A binder for a protein surface rich in lysine, glutamate and amide side chains must replace the water around those groups with suitable partners while covering whatever nonpolar area is available. The target that poses this problem here is a ferritin/DPS domain-containing protein from a viral metagenome.

Target sequence: MEEDKLIEYYLGLLGQIKLYHWSVMKYSKHVALDNLHSNLSDNIDKFVECYIGKYNKQPLPIFTINTTATSYTANIIGYLETQRENLKKIRNQLAKSTDLQNIIDEMTGNINQAVYLIKLE

Starting minibinder, 66 residues: GEINIAAILIGPNYALLIASDDDKLTIFSGKIRIVNDDKVVDFTYKKYVYRHIFKKDGTETMERIQ

Predicted complex (target, then binder):
């Protein structure tokens, strides 16, 4: 179903960020990724709840998600940049749902801030 | 072409396909195969078969193949 695949993506995103948070060896990156995870978790919760409420999708169908994540931290910035592009693609498919688009814009802003913080020494 | 379908890589083996039809989203997944270092997904939407390619150089194409 439609919402299960989007939920799978969002939870995979959260899972990857949490794994990066545990895997980095620098305290500044550890904190930046913790903050990003917390902020995105709130954004995703609101998005999913607003989507379900907007389209009367309760109760959710029964489904199982599968996701992968890596503890290899060599390309955290590249991963986050890719996720900004993915969110932009989702945003563009919601052209008449400016309420949902606003939530995605907050997510993009949180990722932008995390990228800035991770690049600090 | 001018297809209102977006494709997102969500892992090494799957792409997320997002189609929009006048405020209504249809979201599904497609299995990726590797062809000459490109990631290729073929999928069916509204009776047509499409091919989306995530090229190694970072560019993407989508075309109807049936």
């Amino acid at each position: 179903m439609e919402e299960d695949k989007l939920i799978e993506y969002y939870l995979g995103l959260l899972g990857q960020i949490k794994l990066y948070h545990w895997s980095v060896m620098k305290y500044s990156k550890h904190v930046a990724l913790d903050n990003l995870h917390s902020n995105l978790s709130d954004n995703i919760d609101k998005f999913v709840e607003c989507y379900i409420g907007k389209y009367n999708k309760q109760p959710l169908p029964i489904f199982t998600i599968n996701t992968t994540a890596t503890s290899y931290t060599a390309n955290i910035i590249g991963y986050l940049e890719t996720q900004r592009e993915n969110l932009k693609k989702i945003r563009n498919q919601l052209a008449k749902s400016t309420d949902l688009q606003n939530i995605i814009d907050e997510m993009t802003g949180n990722i932008n801030q995390a990228v800035y913080l991770i690049k600090l020494e | 072409g001018e297809i209102n379908i977006a494709a997102i890589l969500i892992g090494p083996n799957y792409a997320l396909l997002i189609a929009s039809d006048d405020d209504k989203l249809t979201i599904f997944s497609g299995k990726i195969r590797i062809v000459n270092d490109d990631k290729v997904v073929d999928f069916t939407y509204k009776k047509y078969v499409y091919r989306h390619i995530f090229k190694k150089d970072g560019t993407e194409t989508m075309e109807r193949i049936q």

All structures and changes in binding come from computational prediction, not from laboratory measurement. Each design is made from the best so far, called the parent, and all mutations are in the binder.

## Design 1: positions 18 and 23

Given I to S at position 18 and D to E at 23, the design is expected to bind far worse than the parent. Binder I18 had packed against target I90 and Q93, and D23 against target K96. The mutant cannot be placed reliably, so lost nonpolar packing is only a possible cause.

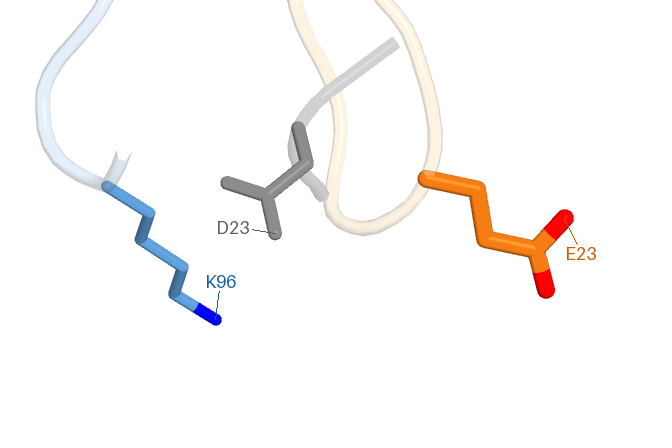
D to E at position 23 near target K96, overlaid on the parent's pose, with the old side chain gray, the new one orange and target residues blue. These views use one predicted model apiece and draw its polar contacts as dashes; some don't hold up in repeat predictions, and the text doesn't count them.

## Design 2: positions 7, 16 and 20

Judged against the parent, A to V at position 7, L to Q at 16 and S to E at 20 confer greatly diminished predicted binding. In the parent, the A7 backbone hydrogen-bonds to target K89, L16 lies against target K5, and S20 bonds to the backbone of target Q93. No dependable pose emerges to show which change does the harm.

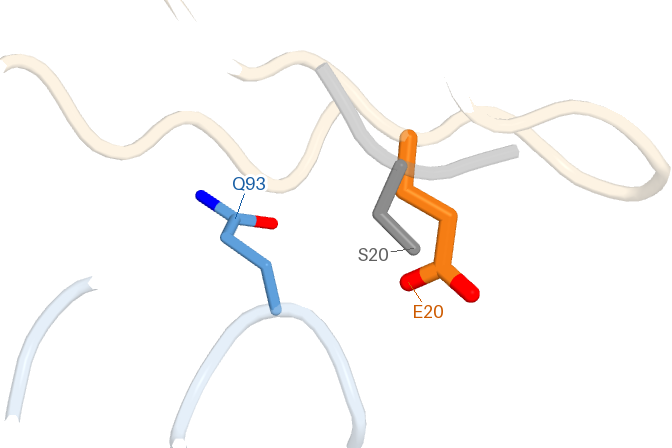
S to E at position 20 beside target Q93, overlaid on the parent's pose.

## Design 3: positions 8, 9 and 54

With I to A at position 8, L to F at 9 and F to L at 54, predicted affinity drops sharply. Binder L9 and F54 only grazed the target, whereas I8 nestled against target N86, K89 and I90. Shortening I8 is the natural suspect, although it is not tested alone and the new pose is uncertain.

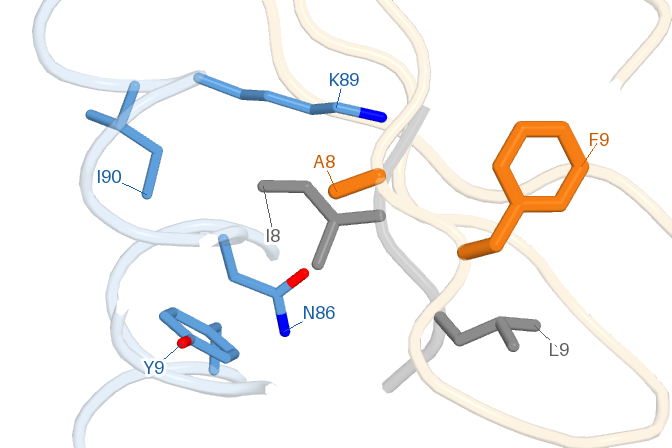
I to A at position 8 and L to F at 9, with target Y9, N86, K89 and I90.

## Design 4: position 29

S to Y at position 29 is a predicted winner for binding. Like serine, tyrosine rests against target K5, but it also hydrogen-bonds to target E8. Its ring plausibly covers more of the lysine's hydrocarbon stem while carrying the hydroxyl farther out. This design becomes the parent.

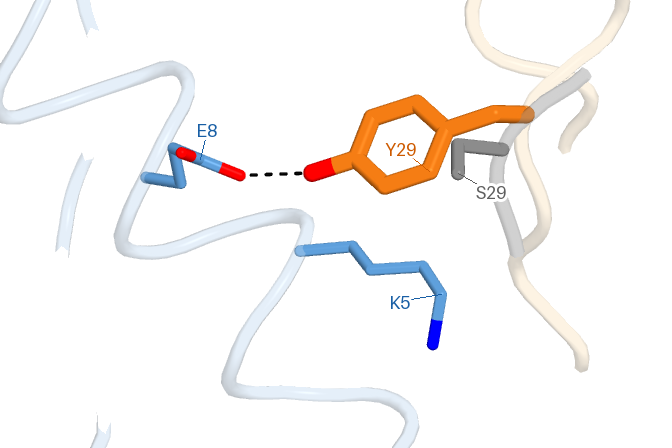
S to Y at position 29, with target K5 and E8.

## Design 5: positions 10 and 20

I to K at position 10 with S to A at 20 makes for an essentially unchanged binder in the prediction. Position 10 trades packing on target Y9 for a salt bridge to target E8 and a hydrogen bond to the backbone of target N66. Binder A20 lacks the hydroxyl but still touches target Q93 and bonds to it through the backbone. Gains and losses may cancel, and the parent stays.

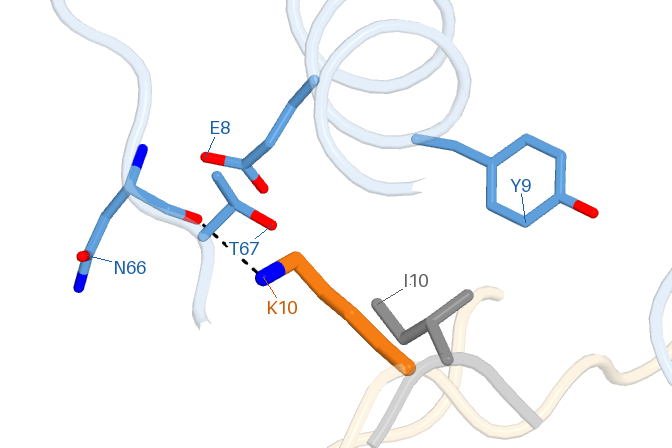
I to K at position 10, with target E8, Y9, N66 and T67.

## Design 6: position 7

For A to G at position 7, the direction of predicted binding is downward. The backbone hydrogen bond to target K89 persists, so contacts do not explain the loss. Glycine's flexibility may loosen the first strand.

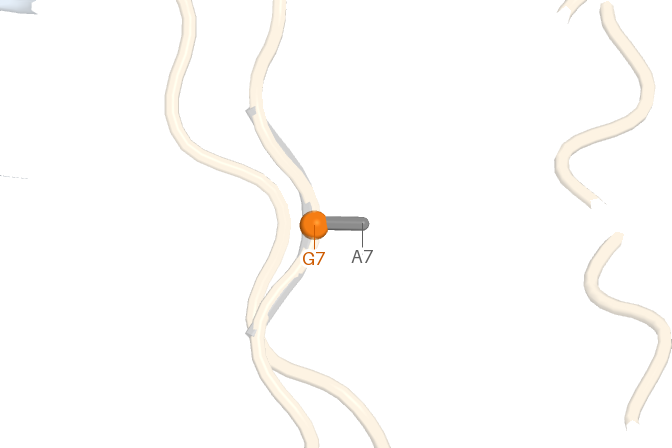
A to G at position 7, with no target residue near enough to draw.

## Design 7: position 19

Given A to M at position 19, the design is expected to fall short of the parent. Either residue merely brushes target Q93, but the surrounding hydrogen bonds rearrange: the backbones of binder N4 and I18 release Q93, and binder S20 engages it differently. The effect may be indirect.

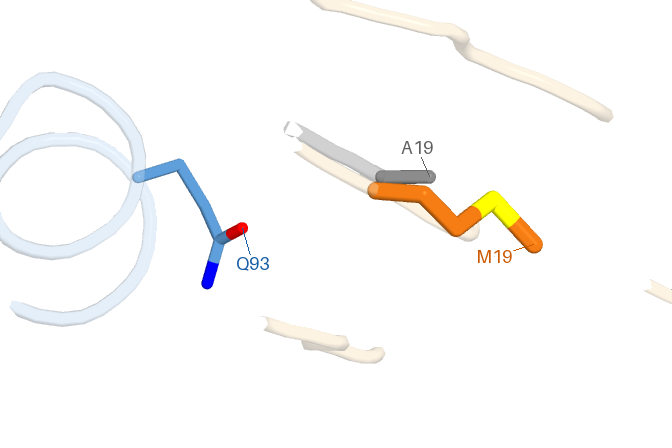
A to M at position 19, near target Q93.

## Design 8: position 8

Judged against the parent, I to M at position 8 confers improved predicted binding. Both residues contact target Y9, N86, K89 and I90, so the gain may lie in how an unbranched chain fits among them. Binder A6 also picks up packing against target K89. The mutation is carried forward.

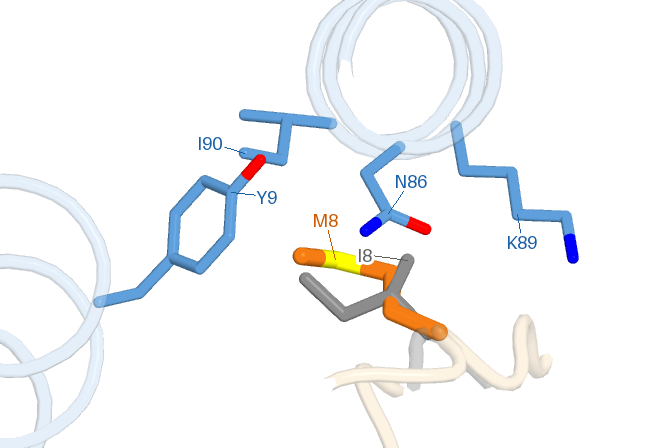
I to M at position 8, among target Y9, N86, K89 and I90.

## Design 9: positions 8 and 27

With M to L at position 8 and I to D at 27, affinity is predicted to increase. Leucine keeps target N86, K89 and I90 but loses Y9. Binder I27 had leaned on target K5; aspartate retains that contact and hydrogen-bonds to the backbone of target K5 and L6. A carboxylate suits the exposed NH groups at the start of a helix, which may explain the gain, though neither mutation is isolated. Both enter the parent.

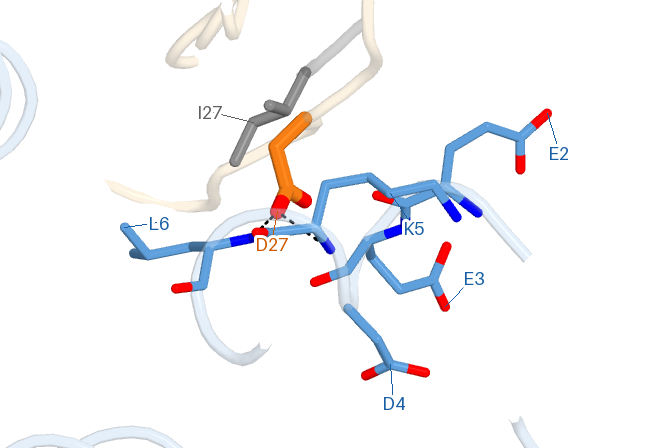
I to D at position 27, with target E2 through L6.

## Design 10: positions 6, 8 and 20

The combination of A to S at position 6, L to I at 8 and S to D at 20 is a heavy loser in predicted binding. Binder S6 adds hydrogen bonds to target K89 and Q93, and I8 keeps leucine's partners. Binder D20, however, loses serine's packing and side-chain bond to target Q93. Charge may be unwelcome there, but the blame cannot be apportioned.

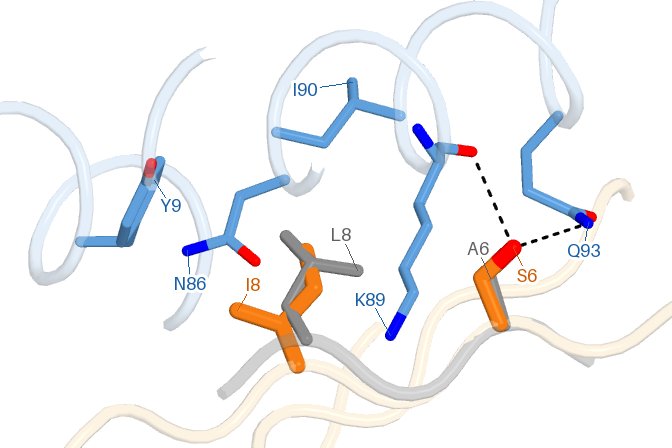
L to I at position 8 and A to S at 6, with target Y9, N86, K89, I90 and Q93.

## Design 11: positions 20 and 52

S to N at position 20 with H to N at 52 makes for a far worse predicted binder. Binder N20 still bonds to the backbone of target Q93 but no longer packs against it, and binder N4 loses its hold on Q93. Position 52 has no persistent target contact either way, so any effect there presumably passes through the fold.

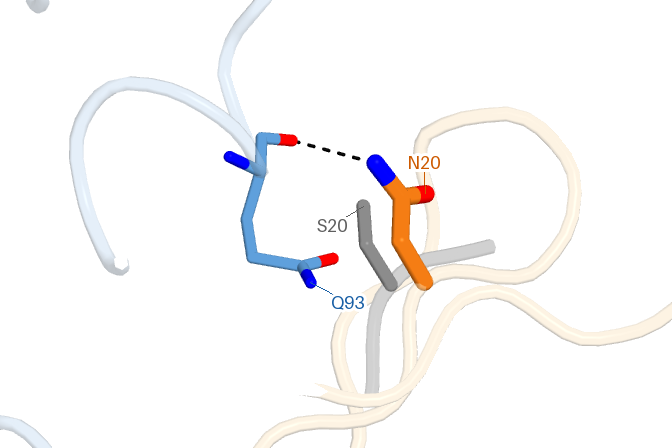
S to N at position 20, beside target Q93.

## Design 12: position 28

For F to L at position 28, predicted binding moves downward. Both side chains only skim target K5, and the contacts offer no explanation.

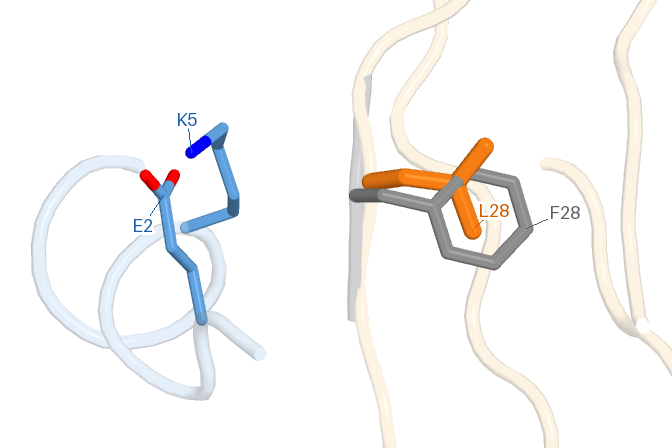
F to L at position 28, near target E2 and K5.

## Design 13: positions 20 and 28

Given S to N at position 20 and F to L at 28, the design is expected to trail the parent. Binder N20 stays engaged with target Q93, but the backbones of binder N4 and I18 let go of it, and binder D22 loses its salt bridge to target K96. Since L28 alone is unfavorable, asparagine's share is unclear.

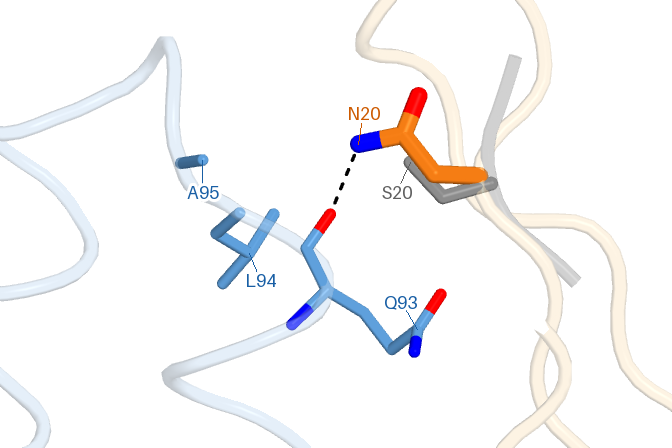
S to N at position 20, with target Q93, L94 and A95.

## Design 14: positions 4, 11 and 28

Judged against the parent, N to T at position 4, G to R at 11 and F to L at 28 confer improved predicted binding. Threonine preserves the hydrogen bonds to target Q93. Where glycine had no lasting contact, arginine lies against target N66 and bonds to its backbone. Binder L28 remains peripheral and is unfavorable alone, so the gain probably comes from T4, R11 or both. All three are kept.

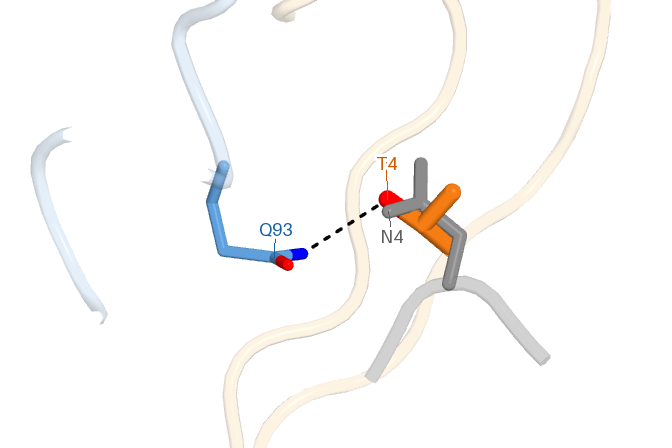
N to T at position 4, beside target Q93.

## Design 15: position 22

With D to I at position 22, predicted affinity falls steeply, and no trustworthy pose remains. Isoleucine cannot replace the salt bridge to target K96, which suggests that this charge pair anchors the binder's loop.

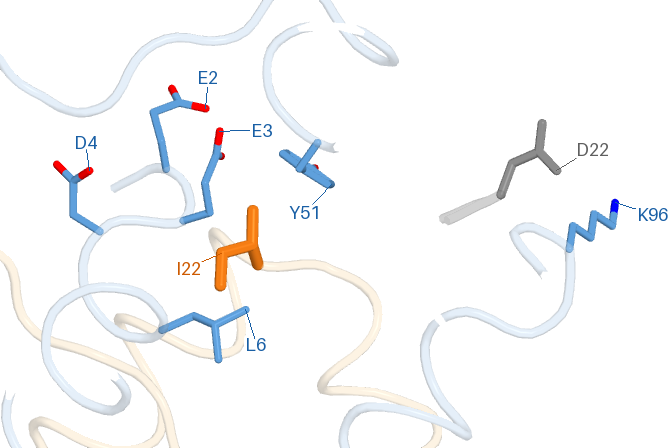
D to I at position 22, overlaid on the parent's pose, with target E2, E3, D4, L6, Y51 and K96.

## Design 16: position 29

Y to S at position 29 is a predicted loser by a wide margin. In this parent, tyrosine packs against target K5 and E8 and bonds to the K5 backbone, whereas serine scarcely reaches K5. Binder L16 also loses contact with target Y9. As in design 4, the ring's reach appears to matter.

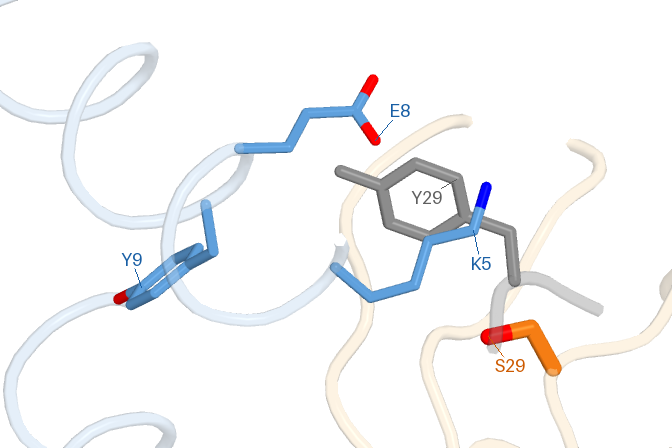
Y to S at position 29, with target K5, E8 and Y9.

## What the predictions favor

Design 14 is the best overall, with a confidently modelled interface and far better predicted binding than the start. It carries the new residues T4, L8, R11, D27, L28 and Y29.

Final sequence: GEITIAALLIRPNYALLIASDDDKLTDLYGKIRIVNDDKVVDFTYKKYVYRHIFKKDGTETMERIQ

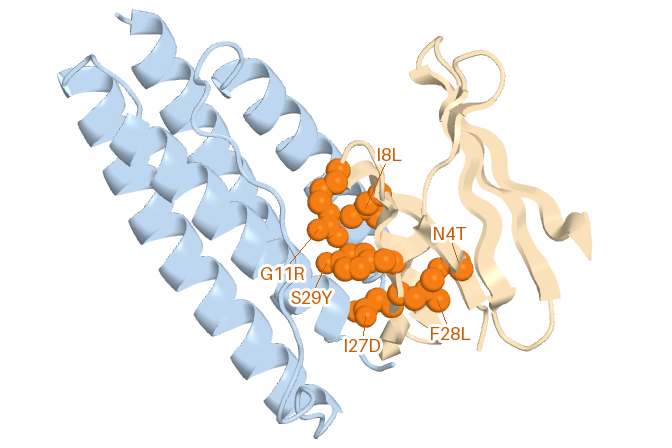
The final complex, with the target pale blue, the binder pale orange and side chains that differ from the start as orange spheres.

The predictions most clearly favor tyrosine at binder position 29, against target K5 and E8, and aspartate at 22, opposite target K96. Position 8 appears to want a sizable nonpolar chain, methionine or leucine, against target N86, K89 and I90. Combined mutations give less direct support to aspartate at 27 for the start of the target helix, arginine at 11 for target N66, and small residues at 4, 6 and 20 around target Q93.

They disfavor glycine at 7, methionine at 19, isoleucine at 22 and serine at 29. Larger polar residues at 20 appear only in losing combinations, and leucine at 28, although retained, is unfavorable on its own.